Biochemist: A tryptophan on a strand near the N terminus stands out at this site on the carboxylesterase BioH, a biotin synthesis protein from Gammaproteobacteria. The target sequence is: MNNIWWQTKGQGNVHLVLLHGWGLNAEVWRCIDEELSSHFTLHLVDLPGFGRSRGFGALSLADMAEAVLQQAPDKAIWLGWSLGGLVASQIALTHPERVQALVTVASSPLF

The starting binder is an antibody Fv, with heavy (HC) and light (LC) chains: VH: EVQLVESGGGLIQPGGSLRLSCAASGFKIKVVDISWVRQAPGKGLEWVSVIYLGGDTDYADSVKGRFTISRDNSKNTLYLQMSSLRAEDTAVYYCARHQQNFLLYWGQGTMVTVSS VL: DIQMTQSPFTLSASVGDRVTITCRASQSIGNNLNWYQQKPGKAPKLLIYAASIRLSGVPSRFSGSESGTDFTLTISSLQPEDFATYYCQQSYSTSSTFGQGTKVEIK

Structural biologist: That tryptophan is W6, flanked by an N-terminal loop and a helix spanning D63 to Q71. Every structure and outcome here is computed, not measured. Numbering is sequential along each chain, not by an antibody scheme. Binder residues carry HC or LC, and the rest are the target's. Each mutant is compared with the parent, the best design so far.

Biochemist: Is the antibody a worse binder after V to I at HC position 50?

Structural biologist: No, it is predicted to bind about the same. HC V50, in CDR-H2, has no consistent target contact, and the isoleucine cannot be modelled reliably against the target. The parent stays.

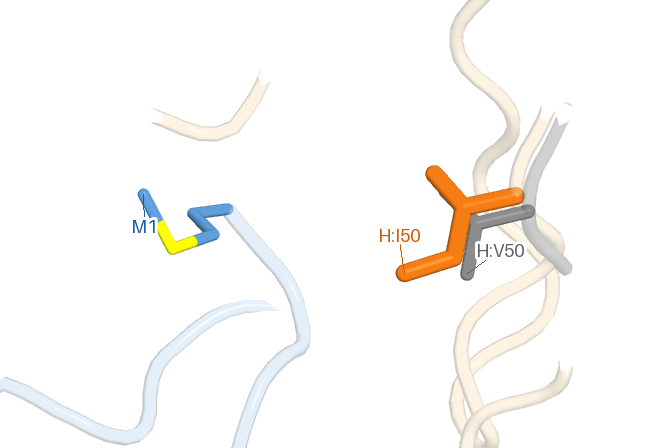
V to I at HC position 50 near target M1, with the old side chain gray, the new one orange and target residues blue. These views use one predicted model apiece and draw its polar contacts as dashes; the description keeps to bonds found in a majority of the models.

Biochemist: Would H to E at HC position 98 disrupt binding?

Structural biologist: Yes, predicted binding suffers. HC H98, in CDR-H3, makes no lasting contact with the target, and the mutant's placement is uncertain, so contacts don't explain the loss. The new charge might disturb the loop. We keep histidine.

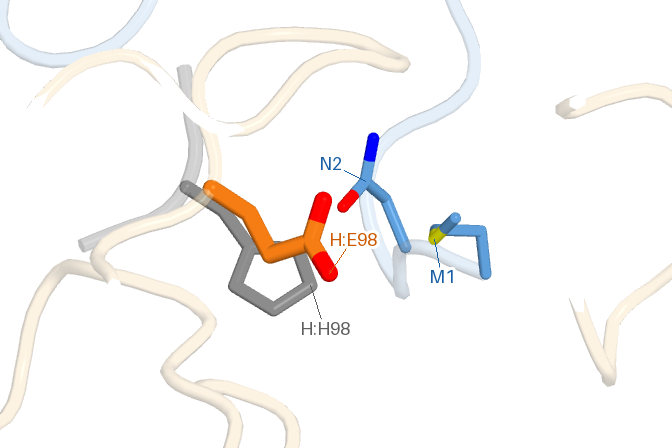
H to E at HC position 98, with target M1 and N2.

Biochemist: How would you classify predicted binding after S to V at LC position 96?

Structural biologist: Essentially unchanged. LC S96, in CDR-L3, has no regular target contact to lose, and the valine mutant gives no dependable model of the complex. Serine remains.

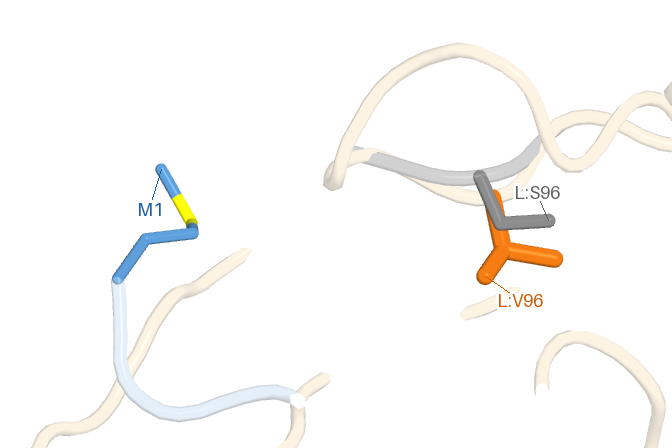
S to V at LC position 96, with target M1.

Biochemist: Are D to Y at HC position 33 and L to K at HC position 53 together expected to increase affinity?

Structural biologist: No, a decrease is expected. HC D33, in CDR-H1, only grazes N3 and Q71, while HC L53, in CDR-H2, rests against I4 and F56. Lysine plausibly suits that hydrophobic patch poorly, and tyrosine may crowd its site. The mutant's arrangement is uncertain, though, and neither replacement can be blamed alone. Both are dropped.

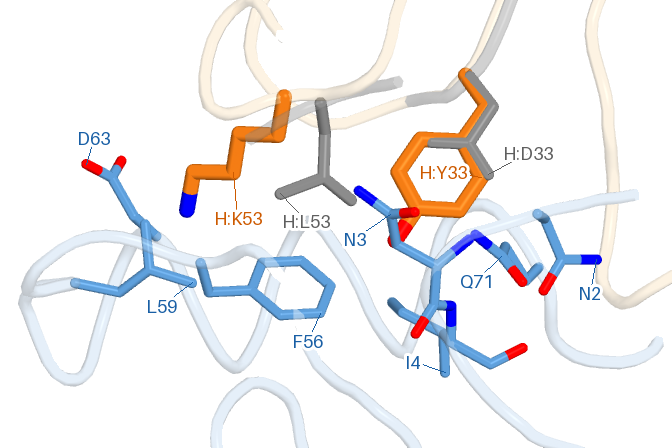
Both replacements, at HC positions 33 and 53, overlaid on the parent's pose near target N3, I4, F56 and Q71.

Biochemist: Does D to N at HC position 33 make the association less stable?

Structural biologist: No, it becomes far more stable in the prediction. Where aspartate brushes N3 and Q71, asparagine hydrogen-bonds to N3. The amide keeps the shape, sheds the charge and can donate as well as accept a hydrogen bond, which probably suits these neutral polar neighbours. Although LC Y49 loses contact with H43, this mutant becomes the parent.

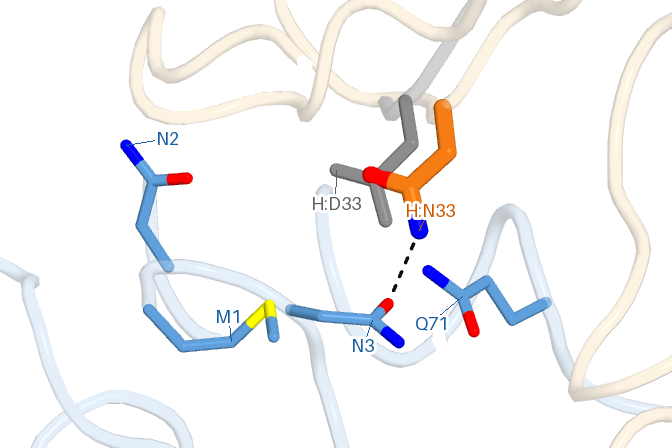
D to N at HC position 33, with target M1, N2, N3 and Q71.

Biochemist: Does V to F at HC position 31 make it a worse binder?

Structural biologist: No, it is predicted to bind better. HC V31, in CDR-H1, lies against E66, A67 and Q70 on the helix. Phenylalanine keeps those contacts and reaches D63. The ring likely covers more of the alanine and the nonpolar stems of the surrounding side chains. HC R97 gives up its hydrogen bond to the Q70 side chain, but the phenylalanine is carried forward.

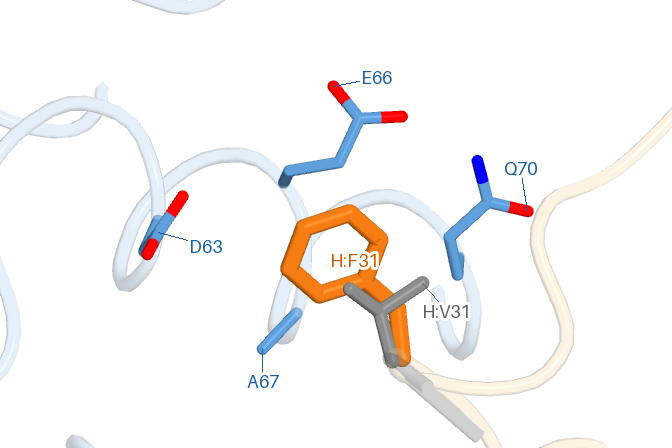
V to F at HC position 31, with target D63, E66, A67 and Q70.

Biochemist: Would Q to D at HC position 100 disrupt binding?

Structural biologist: Yes, severely, according to the prediction. HC Q100, in CDR-H3, nestles against W6 and Q71 and hydrogen-bonds to T8, H43 and the Q71 backbone. The mutant has no trustworthy placement, but a shorter, charged side chain that cannot donate hydrogen bonds seems unlikely to sustain that network. Glutamine stays.

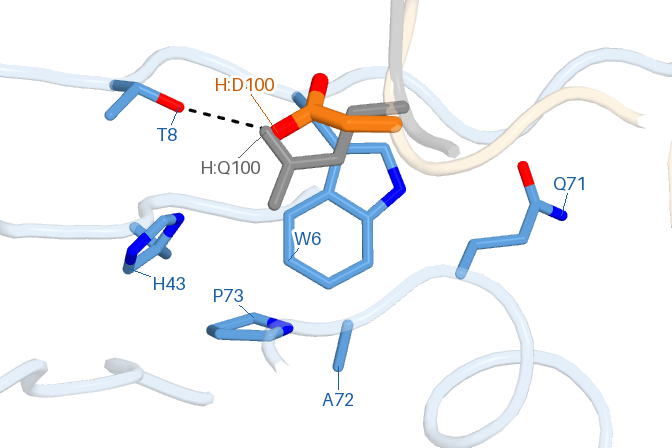
Q to D at HC position 100, with target W6, T8, H43 and Q71.

Biochemist: With N to Y at HC position 101 and I to V at LC position 53, is predicted binding increased, decreased or unchanged?

Structural biologist: Increased. HC N101, in CDR-H3, hardly reaches W6, whereas tyrosine lies against it and hydrogen-bonds to its backbone. In CDR-L2, LC I53 touches T8, K9 and T41, and the smaller valine retains only T41.

Elsewhere, HC G54 and HC D56 gain hydrogen bonds to the N2 backbone, and LC Y49 shifts from T8 to H43. HC Y52 leaves N2, and LC S52 loses its bond to Q11. The tyrosine is a plausible contributor, but this mutant cannot divide the credit. Both replacements enter the parent.

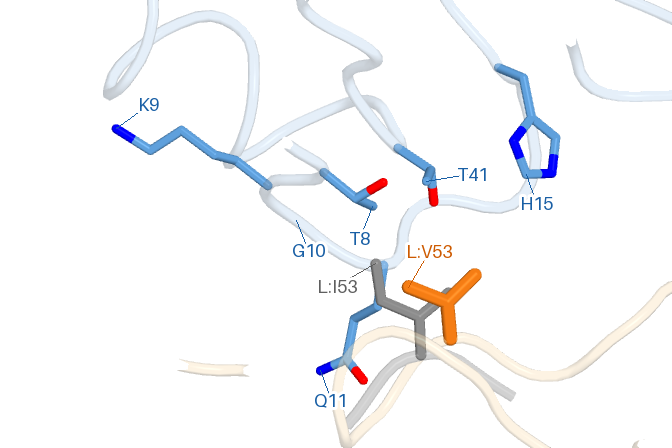
I to V at LC position 53, with target T8, K9, Q11 and T41.

Biochemist: Should we expect higher affinity from N to Y at HC position 33 with Q to F at HC position 100?

Structural biologist: No, a large decrease is expected. The pair removes the amide that bonds to N3 and the one that bonds to T8 and H43. No reliable complex emerges, so I can only infer that the rings substitute poorly, without saying which costs more. The parent stands.

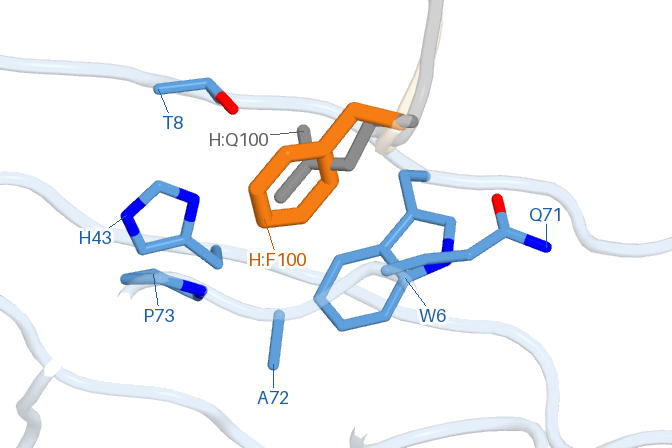
Q to F at HC position 100, with target W6, T8, H43 and Q71.

Biochemist: Is the association less stable after N to H at LC position 31?

Structural biologist: Yes, it is modelled as less stable. LC N31, in CDR-L1, hydrogen-bonds to the T8 backbone, while histidine finds no persistent partner, perhaps because its ring cannot match the amide's geometry. HC D56 also loses its bond to the N2 backbone, and LC V53 leaves T41. Some earlier contacts return, including LC S52 with Q11, but apparently don't compensate. We keep asparagine.

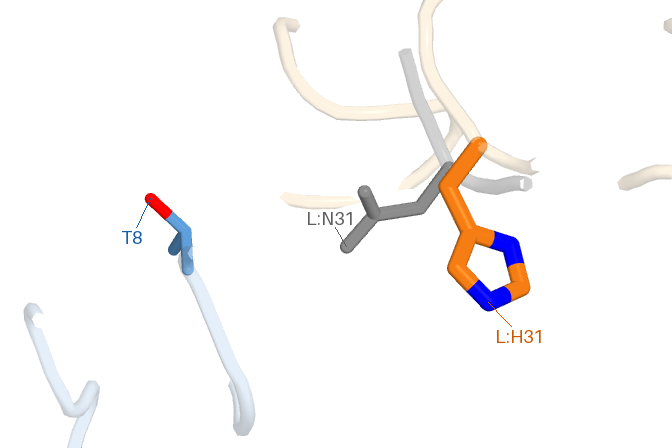
N to H at LC position 31, with target T8.

Biochemist: Is it a worse binder after F to R at HC position 31?

Structural biologist: Yes, far worse, as computed. Phenylalanine covers D63, E66, A67 and Q70, and the arginine mutant cannot be positioned with any certainty. Nearby acids might seem to invite a positive charge, but I infer that this patch favors nonpolar coverage over a possible exposed salt bridge. Phenylalanine remains.

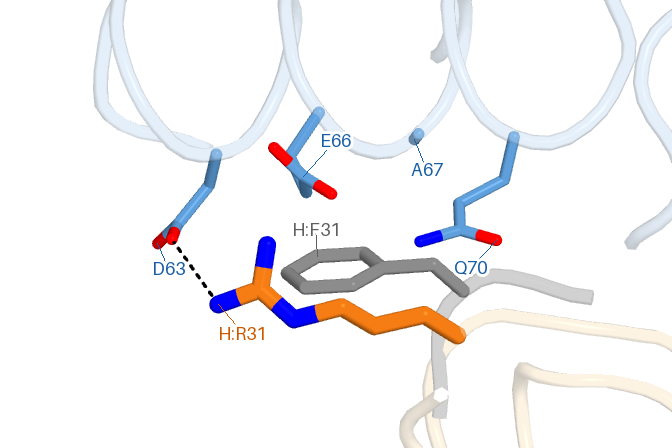
F to R at HC position 31, with target D63, E66, A67 and Q70.

Biochemist: Would Q to F at HC position 100 disrupt binding on its own?

Structural biologist: Yes, predicted binding weakens. The ring contacts W6, H43, Q71, A72 and P73, but the hydrogen bonds to T8, H43 and the Q71 backbone vanish. HC G54 and HC D56 also lose backbone bonds with N2, though HC Y52 regains contact there. Broader packing seems not to replace glutamine's polar network, so the parent stays. The drop is smaller than with tyrosine also at HC position 33, suggesting that tyrosine adds harm of its own.

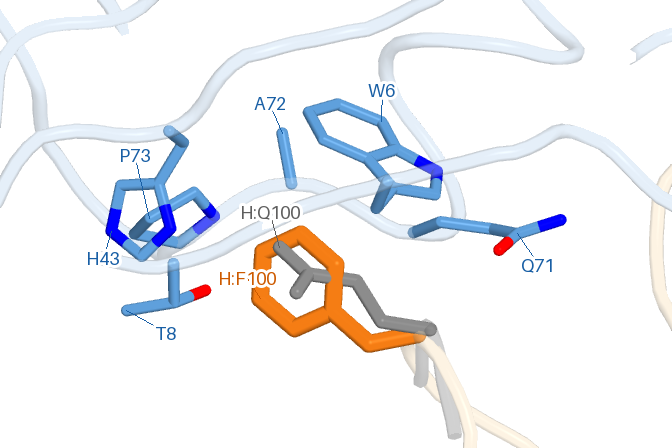
Q to F at HC position 100, with target W6, T8, H43, Q71, A72 and P73.

Biochemist: How do you classify the predicted effect on binding of N to R at HC position 33 plus D to T at HC position 56?

Structural biologist: Decreased. HC N33 hydrogen-bonds to N3, which arginine merely skims. HC D56, in CDR-H2, sits against N2 and hydrogen-bonds with it, whereas threonine makes only glancing contact. Both loosen the modelled hold on the N-terminal loop, so either could be responsible. Neither is kept.

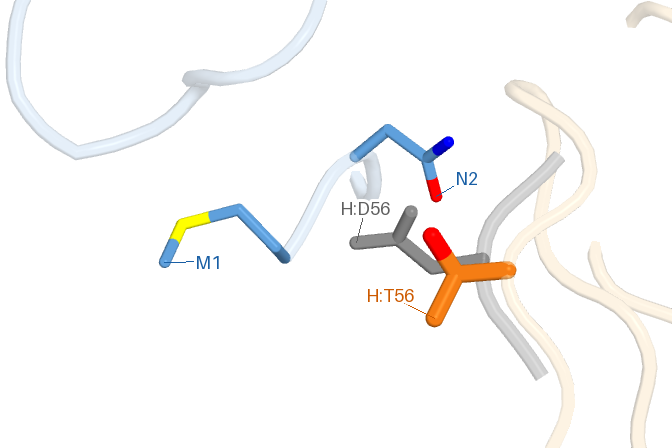
D to T at HC position 56, with target M1 and N2.

Biochemist: Is A to W at LC position 50 expected to raise affinity?

Structural biologist: No, it is expected to fall sharply. LC A50, in CDR-L2, sits against T8. Tryptophan touches W6, Q7 and T8 and hydrogen-bonds to T8. However, HC G54 and HC D56 lose their bonds to the N2 backbone, and LC Y49 leaves H43. The bulky ring may wedge the partners out of alignment, gaining locally at the wider interface's expense. Alanine stays.

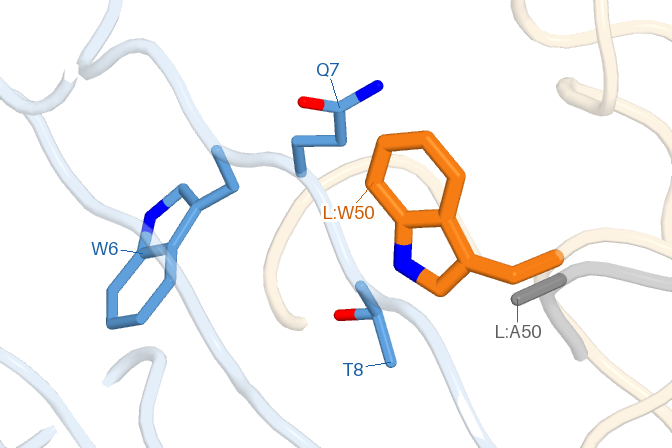
A to W at LC position 50, with target W6, Q7 and T8.

Biochemist: Does F to G at HC position 31 destabilize the association?

Structural biologist: Yes, predicted stability drops. Of the ring's contacts along the helix, glycine retains just a faint touch on Q70, and HC D56 loses its hold on N2. Together with valine and arginine, this suggests the position wants a large nonpolar side chain. The parent is retained.

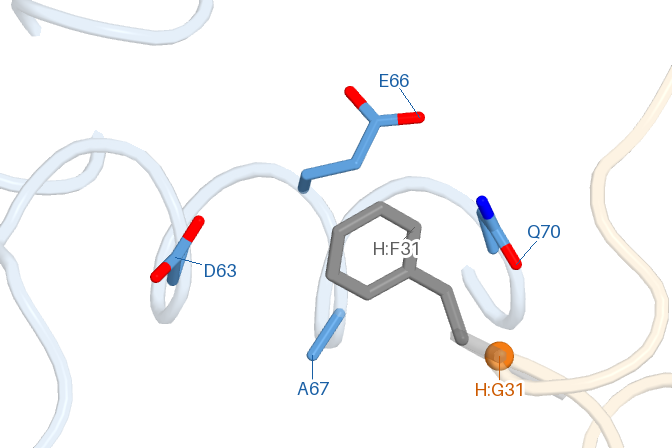
F to G at HC position 31, with target D63, E66, A67 and Q70.

Biochemist: Does Y to T at HC position 101 leave a worse binder?

Structural biologist: Yes, it is predicted to bind worse. Tyrosine's packing and backbone hydrogen bond with W6 disappear, and threonine only brushes N2. HC Y52 regains contact with N2, but HC F31 leaves Q70, and HC G54 and HC D56 lose backbone bonds with N2. Threonine has a hydroxyl too, so tyrosine's reach and ring probably matter. We keep tyrosine.

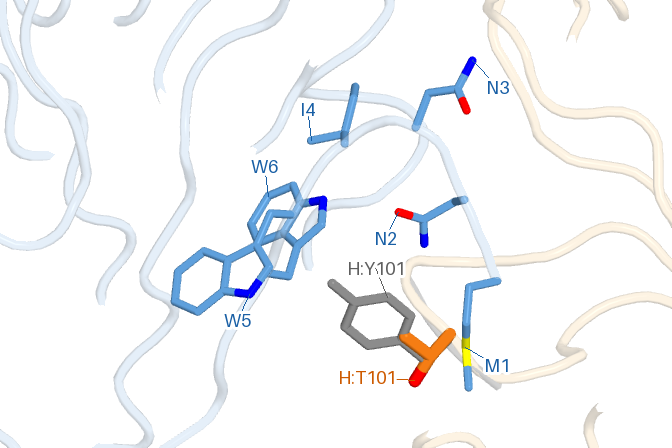
Y to T at HC position 101, with target residues M1 through W6.

Biochemist: Which design is best overall?

Structural biologist: The one carrying HC F31, HC N33, HC Y101 and LC V53. It is predicted to bind far better than the start, with a confidently modelled interface. Its sequence is: VH: EVQLVESGGGLIQPGGSLRLSCAASGFKIKFVNISWVRQAPGKGLEWVSVIYLGGDTDYADSVKGRFTISRDNSKNTLYLQMSSLRAEDTAVYYCARHQQYFLLYWGQGTMVTVSS VL: DIQMTQSPFTLSASVGDRVTITCRASQSIGNNLNWYQQKPGKAPKLLIYAASVRLSGVPSRFSGSESGTDFTLTISSLQPEDFATYYCQQSYSTSSTFGQGTKVEIK

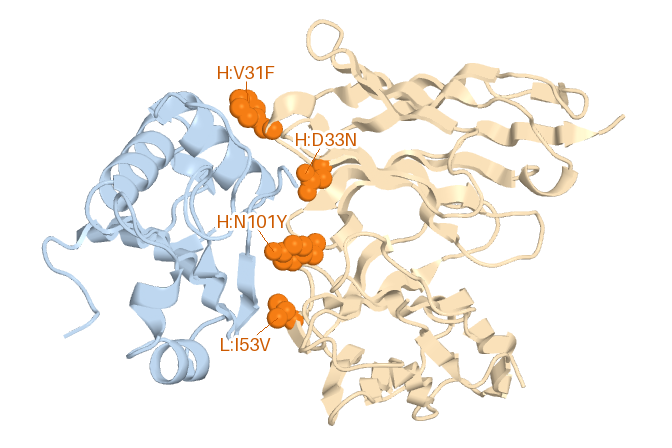
The final complex, with the target pale blue, the binder pale orange and side chains that differ from the start as orange spheres.

Biochemist: So what does this target want from a binder?

Structural biologist: The predictions favor aromatic rings at HC position 31, over the helix, and at HC position 101, where tyrosine both covers W6 and bonds to its backbone. They favor neutral amides as hydrogen-bond partners: HC N33 for N3, HC Q100 for T8 and H43, and LC N31 for the T8 backbone. Less directly supported are hydrophobic HC L53 against I4 and F56, and HC D56 holding N2.

They disfavor charge at HC positions 31 and 33, acids at HC positions 98 and 100, shrinking either aromatic, swapping those amides for rings, and bulk at LC position 50. Here, extra local contacts appear not to pay when they cost established hydrogen bonds across the interface.